Mutating a nanobody against a Streptomyces DUF1877 family protein

The target was a DUF1877 family protein from Streptomyces, with this sequence: MSIEFVMRSISLDIYRRVKAGELVYGQIAESDAVGKDWGILAHILKNGEAQGAPPLAALAIIGGQRLEEEEDADYGGTRVLGPEEVERISRELDFLTVGEIERRYATLDFSGVYGAEGSLPASPLDDFLAAFEELRDFYRAAAECGGAMMVWLG

The starting nanobody, numbered sequentially along its chain, was: QVQLQESGGGLVQPGGSLRLSCAASGSTDGIAAFGWYRQAPGKQREQVATIAKSGRIRYADSVKGRFTISRDNAKNTVYLQMNSLKPEDTAVYYCNAAYFDDFGILQRSWGQGTQVTVSS

The predicted pose of the binder on its target:
């Protein structure tokens, strides 16, 4: 059983209504997602364990404002990012090179990170390069469309 | 649902040019962006160029100055003019449209792809 990262871009109108508590938007069929590789990828995007505000690129996975949850802790991980946040995150993801992702994969300590075996990722580098490129491309598409983002772990 | 049909691929010599076209049909009112992506054998699919409804354009660094994306909103068609082609441009090229559906959720539709081969 794996925990997967799911992301969905929503229009500005839906974002405003969800954030205002005027619309409860259920989790439906997800778009292309990072899947189970989110933990290692988030650690890479943070460039290790951060002692403060995480870098903007890491907010693609761990950022956003939690929605008000009235009944189900399983949805307590649902977070929203506004269009301005999505645009800033997209620019930061575009700044990161594949070479920098490779360097971090090879040098960071992953002890205690979801998806690690000891201090190392359980999956090979190519899985995280693919996950990074999908994350970047989806945020870029959302930013180009003026969209917000809903994210959750499930 | 948005359907996409690419055309214009083929075999060309290094230094040559091709123009790809992608026509969108179906529920096209909500298309917010078009893109061209490519995938070479054994490699990950990569973004080549995008053009948003706002007119914002982006290019991969590897194609800047050689490729030009444009769109005709009246025809719901996006174009990729590829000049100064190199062997490393050889790939299947995919058209992509990003749109918000009736529920306000971003969807992406993909074409079938068109082969571009640059070979001497």
């Amino acid at each position: 059983m794996s925990i997967e990262f799911v992301m969905r871009s929503i229009s500005l109108d839906i974002y405003r209504r969800v954030k205002a508590g005027e619309l409860v938007y259920g989790q439906i069929a997800e778009s292309d997602a990072v899947g189970k590789d989110w933990g290692i990828l988030a650690h890479i995007l943070k460039n290790g364990e951060a002692q403060g505000a995480p870098p903007l690129a890491a907010l693609a996975i761990i950022g956003g404002q939690r929605l008000e949850e009235e009944e189900d802790a399983d949805y307590g991980g649902t977070r929203v990012l506004g269009p301005e946040e999505v645009e800033r995150i997209s620019r930061e993801l575009d700044f990161l090179t594949v070479g920098e992702i490779e360097r971090r994969y090879a040098t960071l300590d992953f002890s205690g990170v979801y998806g690690a075996e000891g201090s190392l990722p359980a999956s090979p580098l190519d899985d995280f390069l693919a996950a990074f490129e999908e994350l970047r491309d989806f945020y870029r598409a959302a930013a180009e469309c003026g969209g917000a983002m809903m994210v959750w772990l499930g | 649902q948005v359907q996409l049909q690419e055309s214009g691929g083929g075999l060309v010599q290094p230094g040559g040019s091709l123009r790809l076209s992608c026509a969108a049909s179906g529920s096209t009112d909500g298309i917010a962006a078009f893109g061209w992506y490519r995938q070479a054998p054994g490699k990950q699919r990569e973004q080549v160029a995008t053009i948003a409804k706002s007119g914002r354009i982006r290019y991969a660094d590897s194609v800047k100055g050689r490729f030009t994306i444009s769109r005709d909103n009246a025809k719901n068609t996006v174009y990729l003019q590829m000049n100064s082609l190199k062997p490393e441009d050889t790939a299947v090229y995919y058209c992509n449209a990003a749109y918000f559906d009736d529920f306000g959720i971003l969807q992406r539709s993909w074409g079938q792809g068109t082969q571009v081969t640059v070979s001497s």

All structures and outcomes described here are computed predictions, and none was confirmed by experiment.

The first variant combined A33V in CDR1 with R108H in CDR3, and the modelled interface deteriorated sharply. In the starting design, the nanobody's Ala33 had grazed target Glu144 and Cys145, while its Arg108 lay at the edge of target Asp137, Phe138 and Ala141. The variant could not be placed on the target with confidence, so its contacts were unknown. Histidine is shorter than arginine and mostly uncharged, which may have mattered near an aspartate, but the two mutations could not be judged separately. The starting design remained the parent.

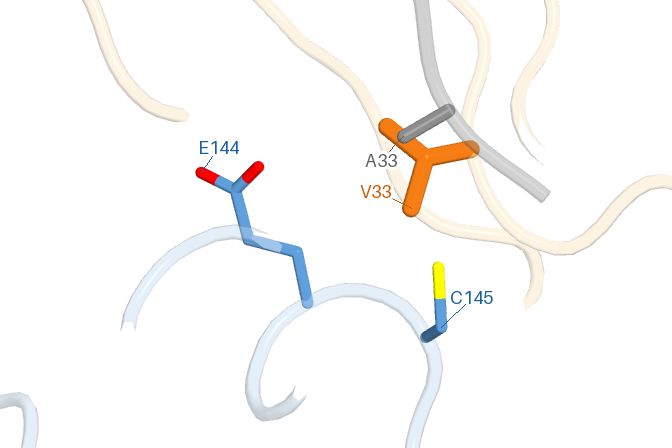
A33V beside target Glu144 and Cys145, with the old side chain in gray, the new one in orange and target residues in blue. Each close-up shows one of several predicted models, with close polar atoms joined by dashes; a bond that most other predictions lack is treated as absent in the text.

Pairing R58Y in CDR2 with I105D in CDR3 also caused a large deterioration. The parent's Arg58 had formed a salt bridge with target Asp94, though it sat near the like charge of target Arg140. Its Ile105 had rested against target Arg8 and Tyr25. No reliable pose emerged for the variant. Losing the salt bridge or putting a charge in place of a hydrophobic contact could each have been costly, and both mutations were discarded.

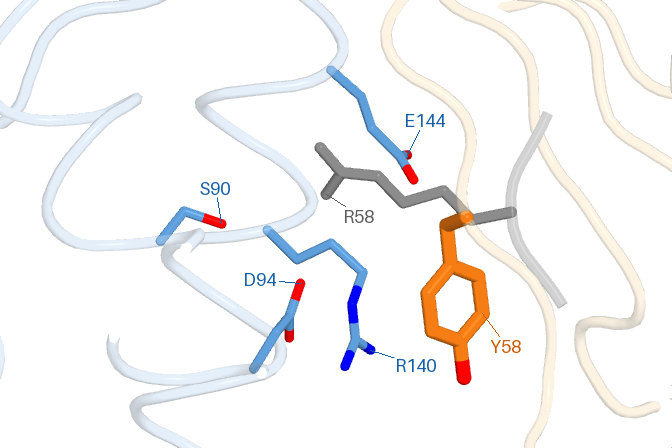
R58Y with target Ser90, Asp94, Arg140 and Glu144.

With D29P and G30K in CDR1, the modelled interface was essentially unchanged. Neither position touched the target consistently before or after, which probably explains why such different side chains were tolerated. A contact between the nanobody's Ala52 and target Glu144 disappeared without evident cost. The parent was kept.

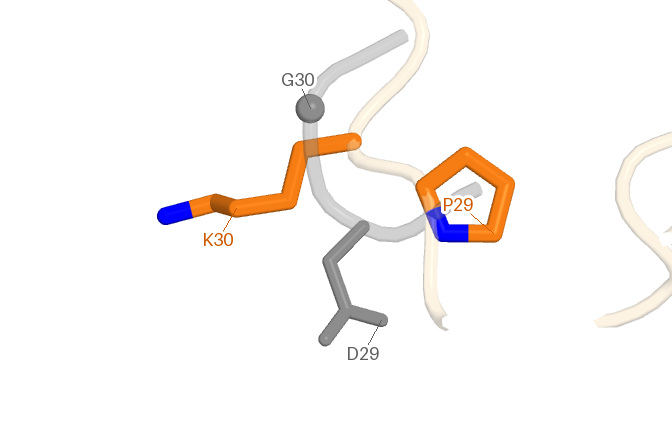
D29P and G30K, with no target residue near enough to be drawn.

A52R, alone in CDR2, made the modelled interface much worse. The parent's Ala52 had nestled against target Glu144, and the arginine variant had no dependable pose. An arginine beside a glutamate might promise a salt bridge, but a long side chain needs room, and the result suggested that this spot had little. Alanine stayed.

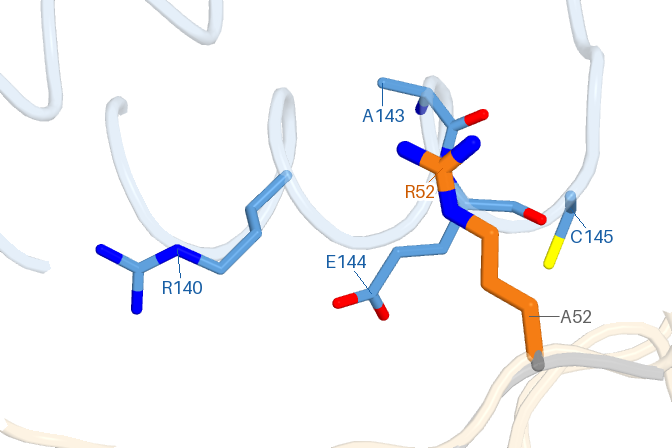
A52R laid onto the parent's pose, with target Arg140, Ala143, Glu144 and Cys145.

The CDR1 mutations A32L and A33V together improved the modelled interface. Leu32 kept the contact that alanine had made with target Cys145, and Val33 settled against target Glu144 and Cys145, which Ala33 had only brushed. Elsewhere, the nanobody's Ala52 lost contact with target Glu144, and its Gln47 no longer leaned on target Arg140. Larger aliphatic side chains plausibly covered this end of the target helix more fully, although neither mutation could take the credit alone. Valine at position 33 was evidently acceptable here, so the first variant had probably suffered from R108H or from the absence of Leu32. This variant became the parent.

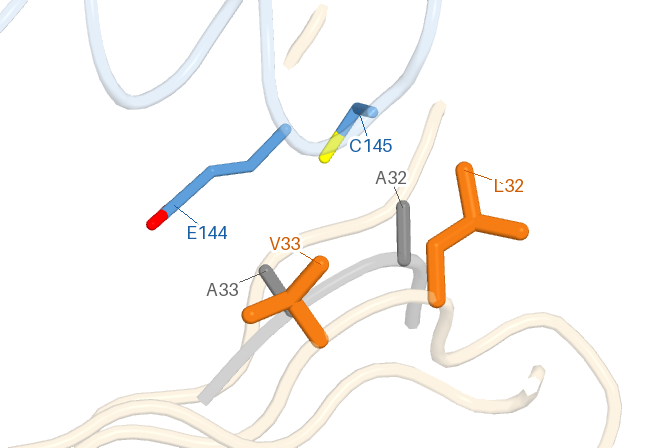
A32L and A33V with target Glu144 and Cys145.

Next came L32F, and the modelled interface deteriorated severely. Leucine had lain against target Cys145, whereas phenylalanine left the complex without a credible arrangement. Both are hydrophobic, so the likely difficulty was fitting a bulkier, rigid ring into a space that accepted alanine and leucine. Leu32 was retained.

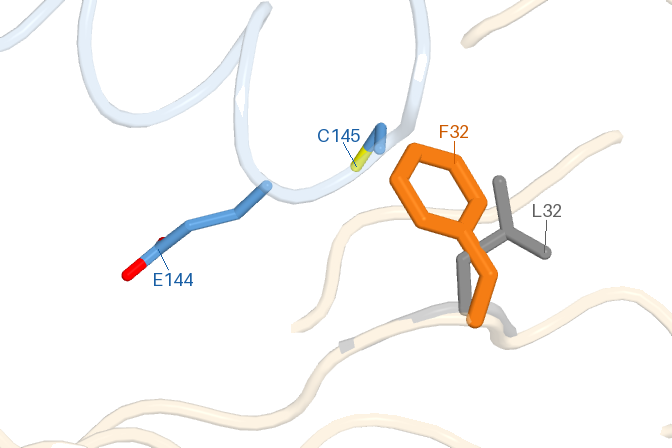
L32F superimposed on the parent's pose, near target Glu144 and Cys145.

A52R was tried again on the new parent, and again the deterioration was large. By now Ala52 had no steady contact with the target, yet the arginine variant still could not be positioned reliably. Lost contacts therefore did not explain the result. A residue that touches nothing may still lack space to grow, and the mutation was dropped.

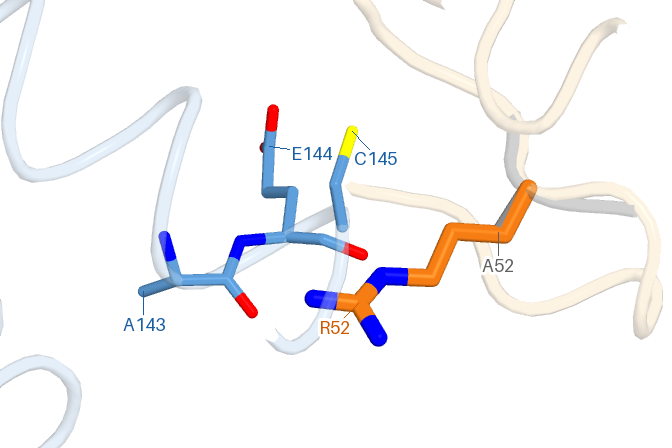
A52R overlaid on the parent's pose, with target Ala143, Glu144 and Cys145.

The modelled interface deteriorated when L32A in CDR1 was combined with F103D in CDR3. Ala32 still reached target Cys145, as leucine had. Phe103 had only skimmed target Ile14, and Asp103 instead made a backbone hydrogen bond to target Tyr25. That bond did not rescue the variant, perhaps because both mutations removed hydrophobic surface, but their shares of the loss were unknown. The parent stood.

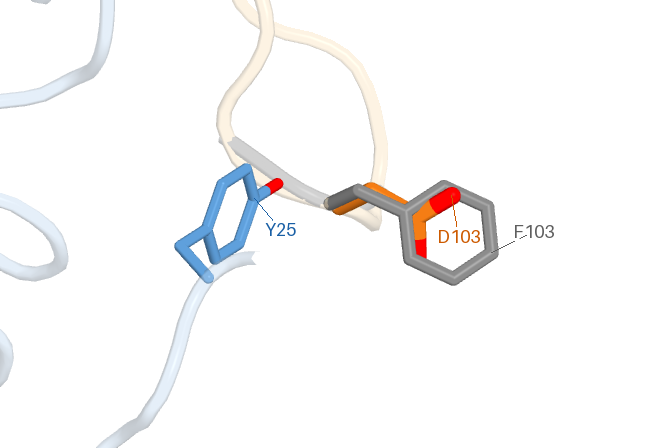
F103D with target Tyr25.

F100L in CDR3 brought a steep deterioration. The parent's Phe100 had spread across target Ile10, Ser11 and Cys145, bridging the end of a strand and the end of a helix. With leucine, no trustworthy pose was found. The smaller, branched side chain presumably could not span that surface as a flat ring did, so phenylalanine was kept.

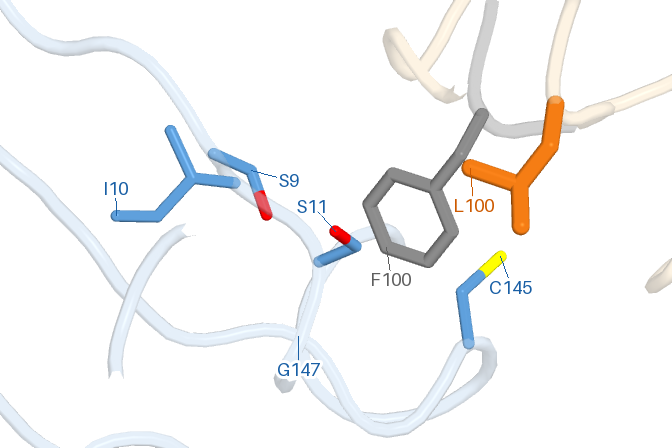
F100L placed on the parent's pose, with target Ser9, Ile10, Ser11, Cys145 and Gly147.

Under the conservative CDR3 mutation I105L, the modelled interface deteriorated. Ile105 had contacted target Arg8 and Ile28, and leucine kept both while also reaching target Tyr25, so the contacts did not account for the loss. One possibility is that isoleucine, branched close to the backbone, better supported an extended conformation alongside the target strand. Ile105 stayed in the parent.

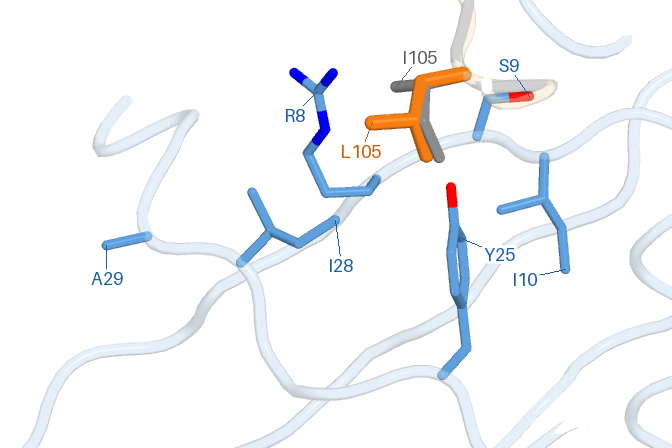
I105L with nearby target residues, including Arg8, Tyr25 and Ile28.

A variant carrying F103V and G104Q in CDR3 had a far poorer modelled interface. Phe103 had made only a glancing contact with target Ile14, but Gly104 had formed a hydrogen bond from its backbone to that of target Ser11. The variant's placement was too uncertain to read. Glycine permits close approach and backbone angles that other residues resist, making G104Q a reasonable suspect, though it was not tested alone. Neither mutation was carried forward.

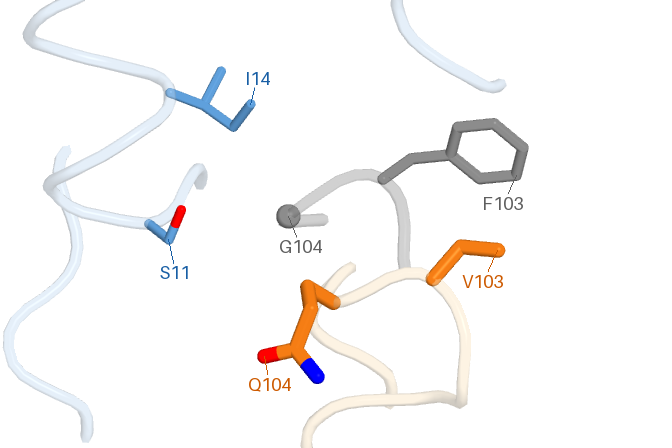
F103V and G104Q laid onto the parent's pose, with target Ser11 and Ile14.

S54D and R58N, both in CDR2, improved the modelled interface. Position 54 had no lasting target contact as either serine or aspartate. Arg58 had formed a salt bridge with target Asp94 while pressing against the positively charged target Arg140, and Asn58 exchanged these contacts for a hydrogen bond to target Glu144. The nanobody's Arg108 also came to rest against target Phe138. Relief of charge repulsion and the new hydrogen bond may have outweighed the lost salt bridge, though a contribution from Asp54 could not be excluded. Both mutations passed into the parent.

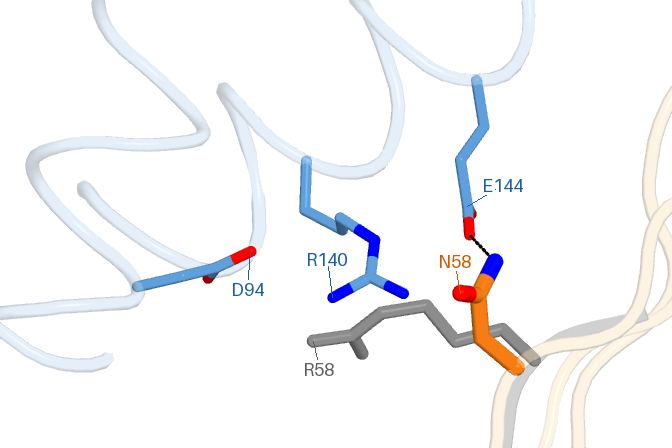
R58N with target Asp94, Arg140 and Glu144.

Introducing L32S in CDR1 and R56K in CDR2 led the modelled interface to deteriorate. Ser32 still touched target Cys145, but with a smaller, polar side chain. Arg56 had donated a hydrogen bond to the backbone of target Glu144, whereas Lys56 merely approached target Glu87. Keeping the positive charge thus did not preserve the bond. Either mutation could have caused the loss, and the parent was unchanged.

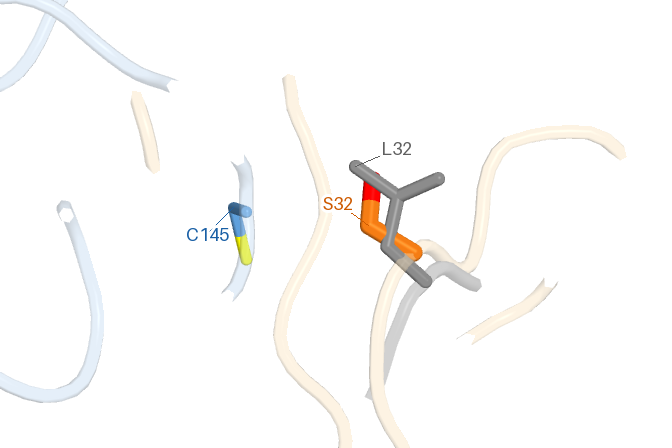
L32S beside target Cys145.

With F100M in CDR3, the modelled interface deteriorated drastically. In this parent, Phe100 covered target Ile10, Ser11, Cys145 and Gly147, and the methionine variant had no convincing pose. Since flexible methionine fared as poorly as branched leucine, hydrophobicity alone seemed insufficient, and the breadth and rigidity of the ring probably mattered. Phe100 remained.

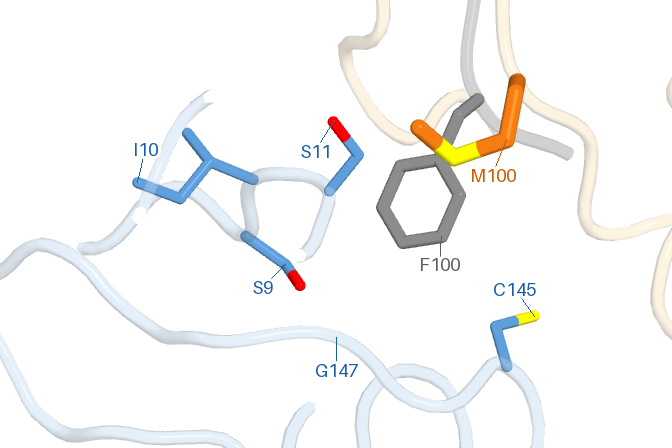
F100M superimposed on the parent's pose, with target Ser9, Ile10, Ser11, Cys145 and Gly147.

L106F in CDR3 improved the modelled interface. Like leucine, Phe106 made a backbone hydrogen bond with the backbone of target Ser9 and lay against target Ser9, Ala141, Ala142 and Cys145, but it also reached target Phe138. The nanobody's Arg108 gave up its own contact with that phenylalanine and formed a salt bridge with target Asp137. The larger ring appeared to fill the space between strand and helix more completely, perhaps freeing the arginine for a better partner. The mutation was kept.

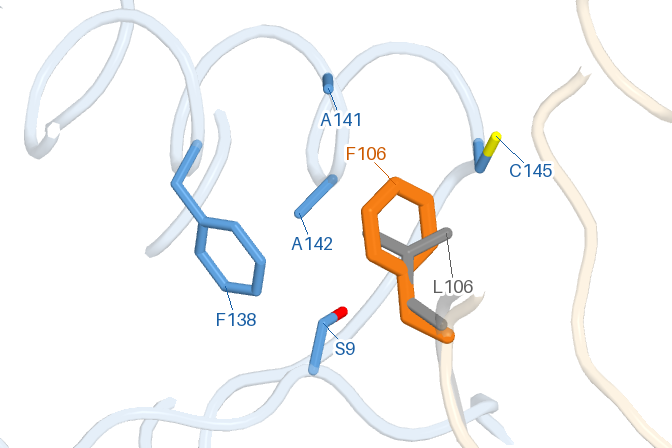
L106F with target Ser9, Phe138, Ala141, Ala142 and Cys145.

The best design overall carried A32L, A33V, S54D, R58N and L106F. Its modelled interface was greatly improved over the start and was predicted with confidence. Its sequence was: QVQLQESGGGLVQPGGSLRLSCAASGSTDGILVFGWYRQAPGKQREQVATIAKDGRINYADSVKGRFTISRDNAKNTVYLQMNSLKPEDTAVYYCNAAYFDDFGIFQRSWGQGTQVTVSS

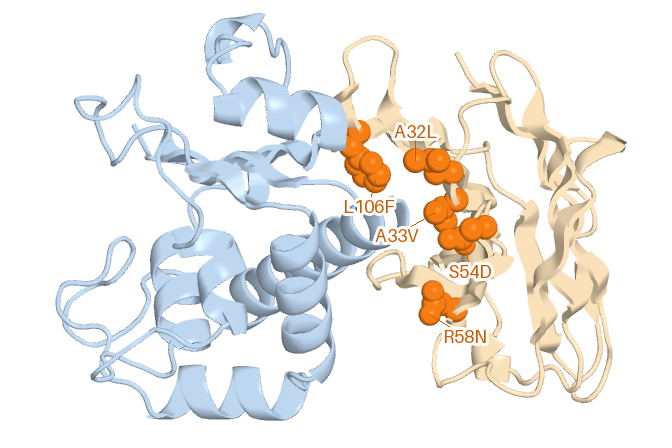
The whole final complex, with the target in pale blue, the nanobody in pale orange and side chains that differ from the start as orange spheres.

The predictions favored a binder that covered both the target strand from Arg8 to Ile10 and the helix from Asp137 to Cys145. In CDR3, that meant phenylalanines at positions 100 and 106, isoleucine at 105 against target Arg8, and backbone hydrogen bonds from Gly104 and Phe106 to target Ser11 and Ser9. In CDR1, the medium-sized aliphatic pair Leu32 and Val33 suited target Cys145. Polar contacts completed the modelled interface: the nanobody's Thr50 and Asn58 bonded to target Glu144, its Arg56 to that residue's backbone, and its framework Gln44 to the backbone of target Ala130, while its Arg108 paired with target Asp137.

The predictions disfavored phenylalanine at binder position 32, arginine at 52, leucine or methionine at 100, and leucine at 105. Paired mutations suggested, less firmly, avoiding a small residue at 32, a replacement for Gly104, Arg56 or Arg108, and a positive charge at 58 beside target Arg140. Extra bulk was favored where the target seemed to have room for it, and even chemically similar substitutions could cost a great deal.